# A nanobody against a cyanobacterial response regulator

The starting design is a 126-residue nanobody that lies across a helical face of a response regulator receiver protein from Cyanophyceae. All structures and effects described here are computed, not measured.

Target: MKQILVIDDDAGIRDIIRFSLIALTDWNVLTAASGEEGLTIAYLHQPDAILLDMMMPNMDGAMTFEQLQVNEQTCNIPTILLTAKASPSEQLLKQGIKGWIVKPFKAKLLAAQIRAILHWQ

Starting nanobody: QVQLQESGGGLVQAGGSLRLSCAASERSDSRNTMGWFRQGPGKEREFAAAISLTVGSTYYADSVKGRFTISRDNDKNTVYLQMNSLKPDDTAVYYCAALVPTPIGDTGVKIGRVYWGQGTQVTVSS

Folding the sequences together gives this model.
């Protein structure tokens, strides 16, 4: 049983991601409304993967991913970006982002996209 | 614990309309999202529409966008799916679903749990 952490400051986006993933899979979904909250939850709950929004106030997705990577307790958690851009920067790819999903995403495809990026069954 | 009851299904001609209702059996201040999934003959269950009860945002599968409208009635804990311009491919059992955040441990962190209705049959004849 997989556990996903979603880090996004938009409550509607968190709601639909959680709803669609739990409804279509046997996964558990945790949510965080900020990068800082996300870092805390990732450390404490050790999710199997992170969906990380790029555009957040104060601590954006790039800053959040950097902090995930420098902490030995979270650096191995696979991270997928949610981004409005067609692709992430080359720097984020070199830092080890596992993939990205372009917003707006299709709720029915979200679980399949995550499985494909992470090579999950 | 939430119990969900769908109603409004039935037989309709192509091009027609139906309105589904989903009533929660009890008030629940913690429901975050409600929506509709459907399962056609020989197909897997698929997402159709959802509404965030937190902020009111609505979401639709591409196959129904522009034809279906999800709405809510907060006073009665009911959501509706207005289905217009129905096609034979819309034939399915329609399930109401509700997401309820559930605490894990004593950390204040919550996961979601989805509750399902029993389903209502919609059949669209050509």
């Amino acid at each position: 049983m997989k556990q996903i952490l979603v880090i996004d400051d938009d409550a509607g986006i968190r709601d639909i991601i959680r709803f669609s993933l739990i409804a279509l899979t046997d996964w558990n979904v945790l949510t965080a409304a900020s990068g800082e909250e996300g870092l805390t939850i990732a450390y404490l709950h050790q999710p199997d993967a992170i969906l990380l929004d790029m555009m957040m106030p104060n601590m954006d997705g790039a800053m959040t991913f950097e902090q995930l990577q420098v902490n030995e307790q979270t650096c191995n958690i696979p991270t997928i970006l949610l981004t409005a851009k067609a692709s992430p920067s080359e720097q984020l790819l070199k830092q080890g982002i596992k993939g990205w999903i372009v917003k707006p995403f299709k709720a029915k495809l979200l679980a399949a996209q995550i499985r494909a990026i992470l090579h999950w069954q | 614990q939430v119990q969900l009851q769908e109603s409004g299904g039935g037989l309709v001609q192509a091009g027609g309309s139906l309105r589904l209702s989903c009533a929660a059996s009890e008030r629940s201040d913690s429901r975050n999202t409600m929506g509709w999934f459907r399962q056609g003959p020989g197909k897997e269950r698929e997402f159709a529409a959802a509404i965030s009860l937190t902020v009111g945002s609505t979401y639709y599968a591409d196959s129904v966008k522009g034809r279906f409208t999800i709405s809510r009635d907060n006073d009665k804990n009911t959501v509706y799916l207005q289905m217009n311009s129905l096609k034979p491919d819309d034939t399915a059992v329609y399930y109401c679903a509700a997401l309820v955040p559930t605490p894990i441990g004593d950390t204040g962190v919550k996961i979601g749990r989805v509750y399902w209705g029993q389903g209502t049959q919609v059949t669209v004849s050509s």

Numbering runs sequentially along each chain, with no antibody scheme. The target's F19 is surrounded by the binder's T33, F37, A50, A97 and L99, while the binder's F37, V114 and W116 cover the nearby target residues I22, A23 and L24. In CDR2, S52 and T54 hydrogen-bond to the target's D15. Framework residue D62 forms a salt bridge with the target's K106.

Each mutant is built on the incumbent, the best design so far, and compared with it.

## The F19 patch and CDR2

Suppose A98W is introduced into the binder. What happens to binding? It is predicted to weaken sharply. A98, in CDR3, only grazes the target's F19, and with tryptophan there no reliable complex emerges. The large ring probably disturbs the neighboring A97 and L99, which both rest on F19.

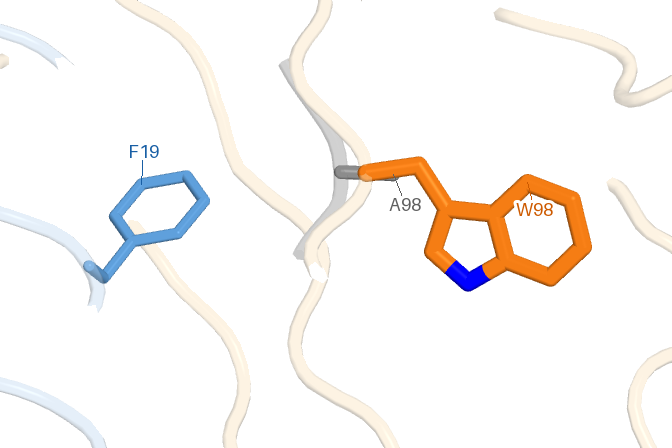
A98W near the target's F19, with the old side chain in gray, the new one in orange and target residues in blue. These views use one predicted model apiece and draw its polar contacts as dashes; the discussion ignores those that don't recur across predictions.

Does Y59D help, hurt or make no difference? It is about neutral in the prediction, so tyrosine stays. This CDR2 tyrosine leans on the target's I16 and hydrogen-bonds to the backbone of G12. Aspartate keeps the I16 contact and bonds to the backbone of the target's A107 instead. Elsewhere, the binder's N32, V55 and S57 pick up the target's D15, G12 and A11 between them, so gains and losses may cancel.

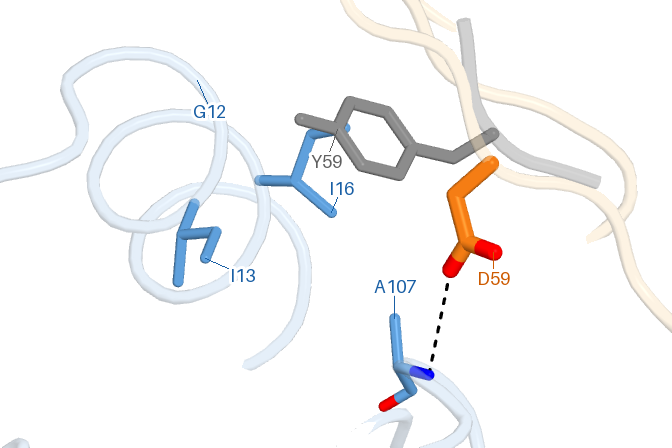
Y59D with the target's G12, I13, I16 and A107.

Will G35L let the binder engage the target more strongly? No, modelled binding is far weaker. G35, in CDR1, just brushes the target's F19, and the leucine mutant finds no dependable placement. Having no side chain, glycine may leave the space that the ring needs.

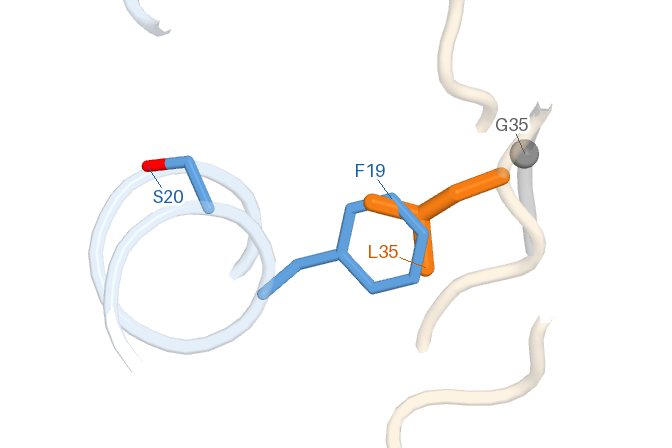
G35L laid onto the earlier design's pose, beside the target's F19 and S20.

What if A97L is introduced? Binding is expected to fall steeply. The methyl group of this CDR3 alanine sits against the target's F19, and leucine leaves the complex unresolved. Both are hydrophobic, so size is the likely problem.

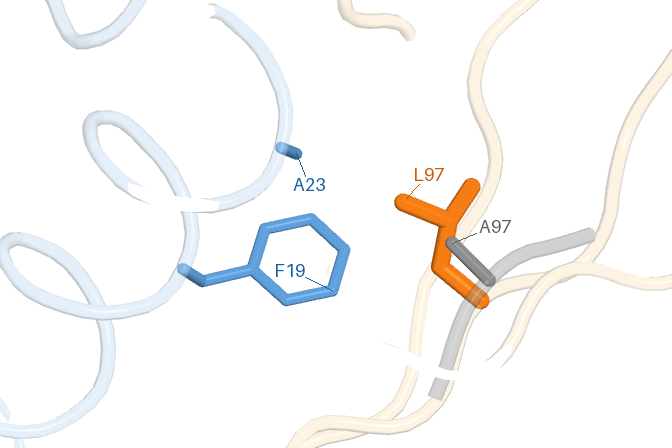
A97L with the target's F19 and A23.

Is T54D helpful, harmful or neutral? It is very harmful in the prediction. T54 hydrogen-bonds to the target's D15, whereas the mutant has no convincing bound arrangement. Aspartate removes a hydroxyl donor and probably sets one negative charge against another.

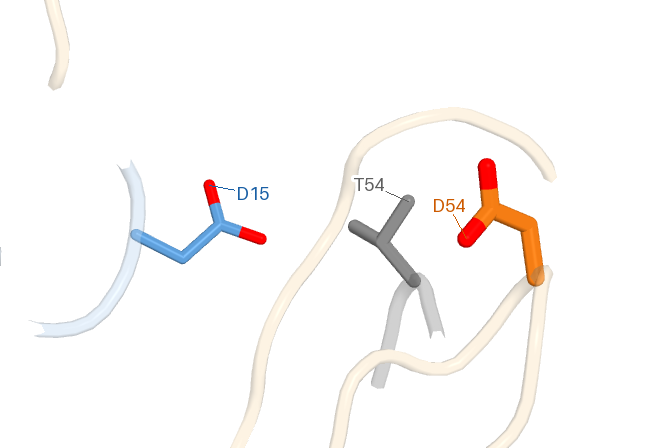
T54D beside the target's D15.

## The loops around the rim

Will D29S strengthen the binder's hold? Yes, predicted binding improves, and the mutant becomes the incumbent. Neither residue at this CDR1 position keeps steady contact with the target, although the binder's V109 now meets the target's L30. The effect is presumably indirect, and the contacts do not reveal how it arises.

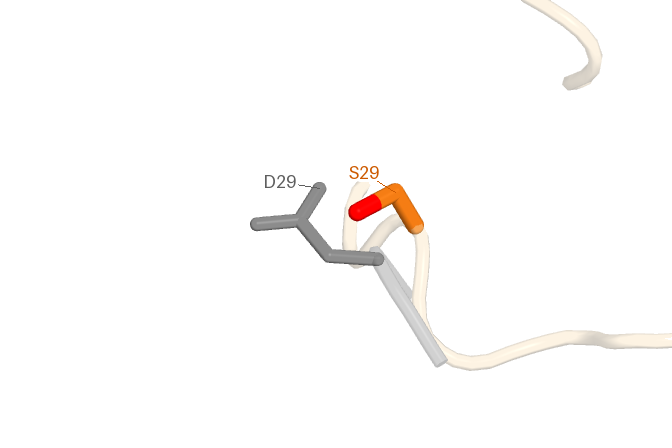
D29S, with no target residue close enough to be drawn.

Suppose S57H is added. What happens to binding? It is computed to weaken greatly. Serine and histidine alike make only glancing contact with the target's G12 from this CDR2 position, so the contacts leave the drop unexplained.

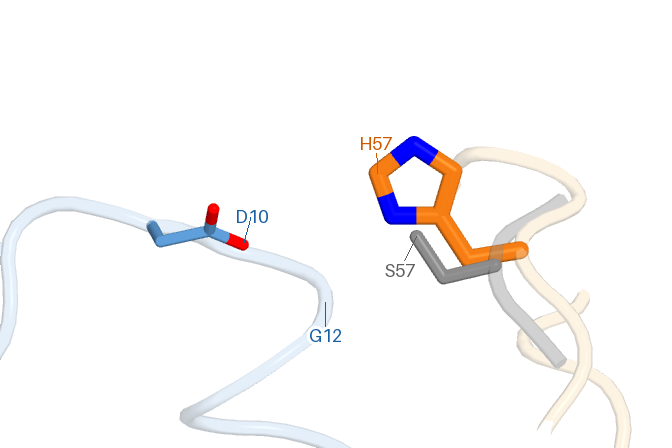
S57H near the target's D10 and G12.

Does I111Y help, hurt or do neither? It is predicted to change little, and isoleucine stays. In the incumbent, this CDR3 residue skims the target's R18, N28, V29 and L30. Tyrosine settles against N28 and L30 and hydrogen-bonds to the target's Q3. New contacts at the rim may barely repay the cost of displacing water.

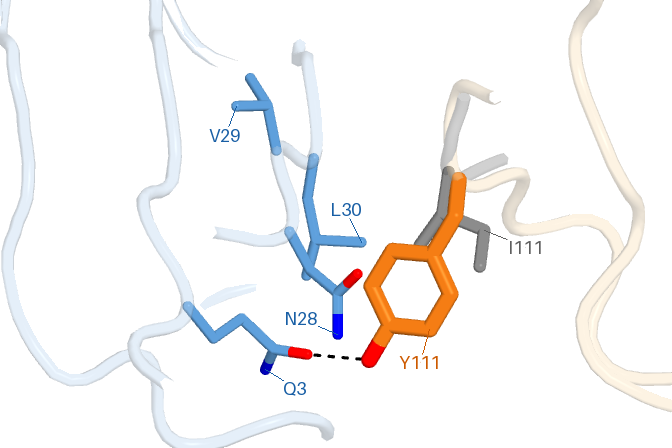
I111Y with the target's Q3, N28, V29 and L30.

Will Y59K make the binder engage more strongly? Yes, according to the prediction, and it joins D29S in the incumbent. Lysine gives up tyrosine's contacts with the target's G12, keeps I16, and both lies against F105 and hydrogen-bonds to its backbone. The binder's V55 and T107 gain the target's A11 and H45 respectively, while its F47 loses I16.

Since aspartate is also tolerated here, the aromatic ring seems dispensable. Lysine's advantage may be reach, with a long hydrocarbon stem for packing and an amine suited to a backbone carbonyl.

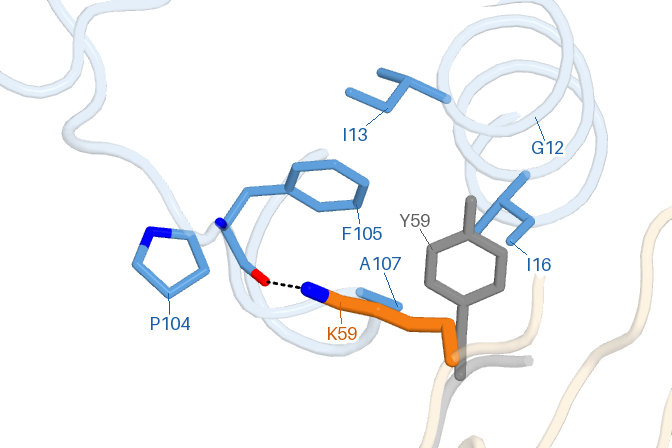
Y59K with the target's G12, I13, I16, P104, F105 and A107.

What happens if P101L is introduced? Binding is expected to improve, and this substitution is carried forward too. The CDR3 proline hardly reaches the target's R18, but leucine rests against it. Arginine has a hydrocarbon stretch below its charged tip, which plausibly suits a nonpolar partner.

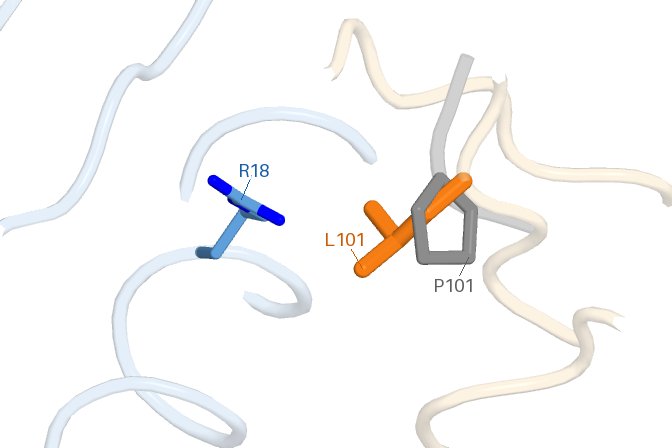
P101L beside the target's R18.

## Along the target's D15 to I22 helix

Is G35D a help, a hindrance or neutral? It is a major hindrance to predicted binding. The nanobody adopts a different pose, and position 35 trades its light touch on the target's F19 for one on L93. In the original pose, aspartate would probably bring both bulk and an unpaired charge into a hydrophobic pocket.

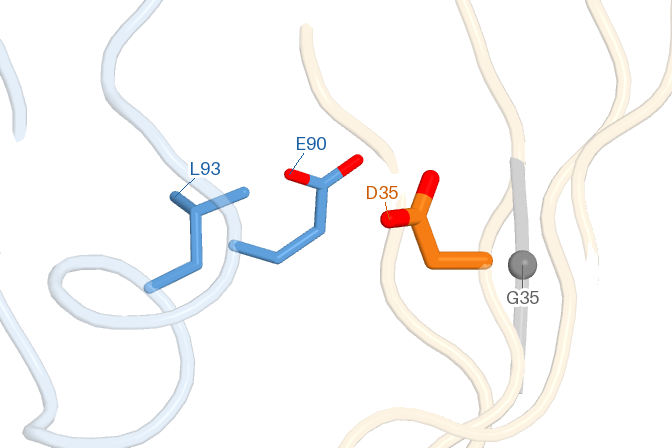
G35D with the old binder laid onto the new pose, near the target's E90 and L93.

Will N32L tighten the interaction? No, it is predicted to loosen it greatly. In the incumbent, this CDR1 asparagine nestles against the target's D15 and hydrogen-bonds to it. With leucine, no trustworthy complex forms. Leucine is similar in size but has no side-chain donor, which likely leaves the carboxylate short of a partner.

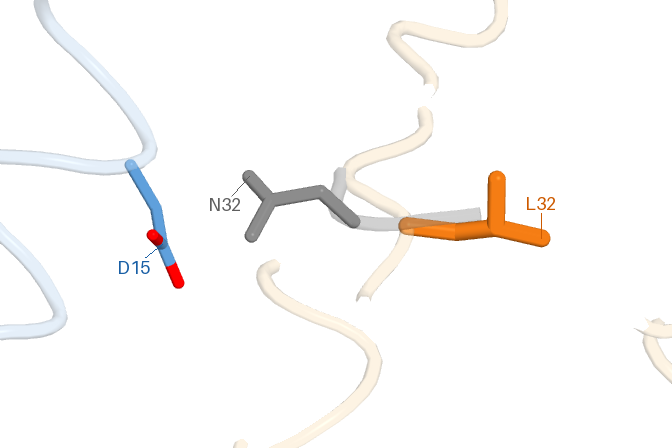
N32L laid onto the earlier design's pose, beside the target's D15.

Suppose G112I is introduced. How does binding respond? It is expected to weaken severely. G112, in CDR3, passes lightly over the target's I22 and N28, and the mutant cannot be placed with confidence. Isoleucine may crowd the target or prevent a backbone turn that glycine allows.

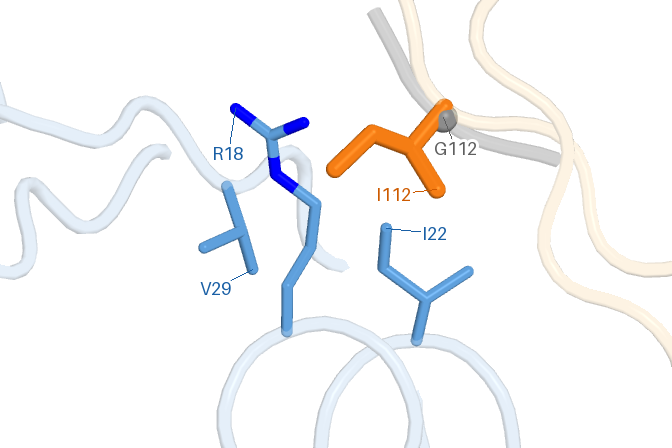
G112I laid onto the earlier design's pose, near the target's R18, I22 and V29.

Does G35T help, hurt or leave things unchanged? It hurts predicted binding badly. Glycine's slight contact with the target's F19 gives way to an uncertain pose. Threonine is uncharged and smaller than leucine, which points to lack of room as the common cause.

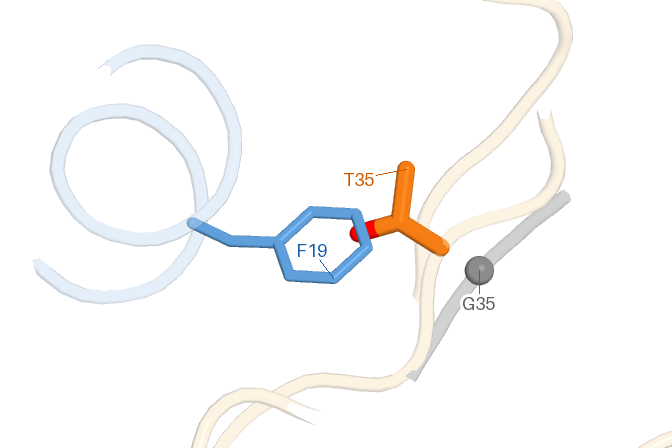
G35T laid onto the earlier design's pose, beside the target's F19.

Will S52D give a stronger grip? No, the modelled grip is much weaker. S52 sits against the target's D15 and hydrogen-bonds to it, while the mutant yields no credible docking. As at position 54, a donor is lost and like charges probably repel.

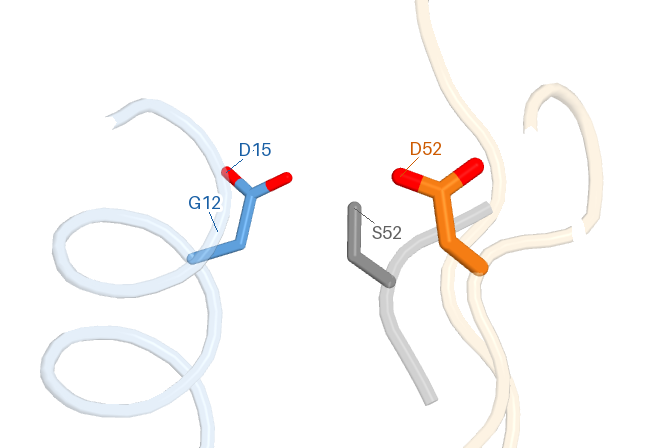
S52D with the target's G12 and D15.

And if G35S is introduced? Binding is again predicted to drop sharply. Where glycine grazes the target's F19, even serine leaves no well-defined complex. Together with leucine, aspartate and threonine, this suggests that the position has little room for any side chain.

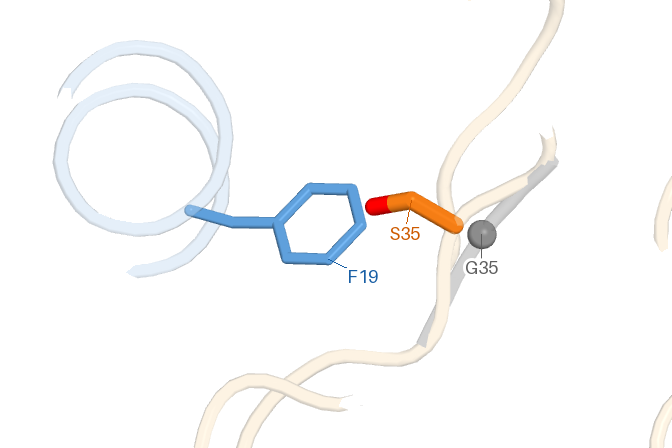
G35S laid onto the earlier design's pose, beside the target's F19.

## The whole interface

The best design is D29S+Y59K+P101L. Its predicted binding is far better than that of the starting nanobody, and its interface is modelled with confidence.

Final nanobody: QVQLQESGGGLVQAGGSLRLSCAASERSSSRNTMGWFRQGPGKEREFAAAISLTVGSTKYADSVKGRFTISRDNDKNTVYLQMNSLKPDDTAVYYCAALVLTPIGDTGVKIGRVYWGQGTQVTVSS

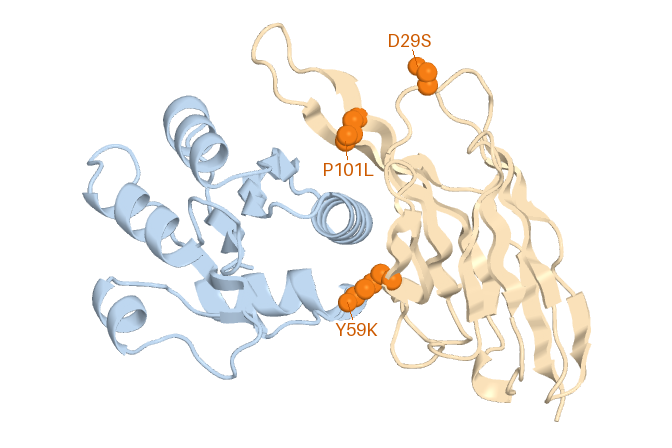
The final complex, with the target in pale blue, the binder in pale orange and the side chains that differ from the start as orange spheres.

The predictions favor a close-fitting, largely nonpolar pocket for the target's F19, lined by the binder's T33, F37, A50, A97 and L99. They favor keeping G35, A97 and A98 small, along with G112 near the target's I22. The binder's F37, V114 and W116 extend the hydrophobic cover over the target's I22 to L24, though those positions go untested.

The target's D15 appears to want neutral hydrogen-bond donors, supplied by the binder's N32, S52 and T54. Acidic replacements at 52 or 54, leucine at 32 and histidine at nearby 57 are all best avoided.

Around the edges, the predictions favor lysine at binder position 59 against the target's I16 and F105, leucine at 101 against R18, and serine over aspartate at 29. The binder's D62 and E46, also untested, pair with the target's K106 and K108 respectively. In these models, the room for improvement lies at the rim, while the F19 pocket and the donors around D15 are best left intact.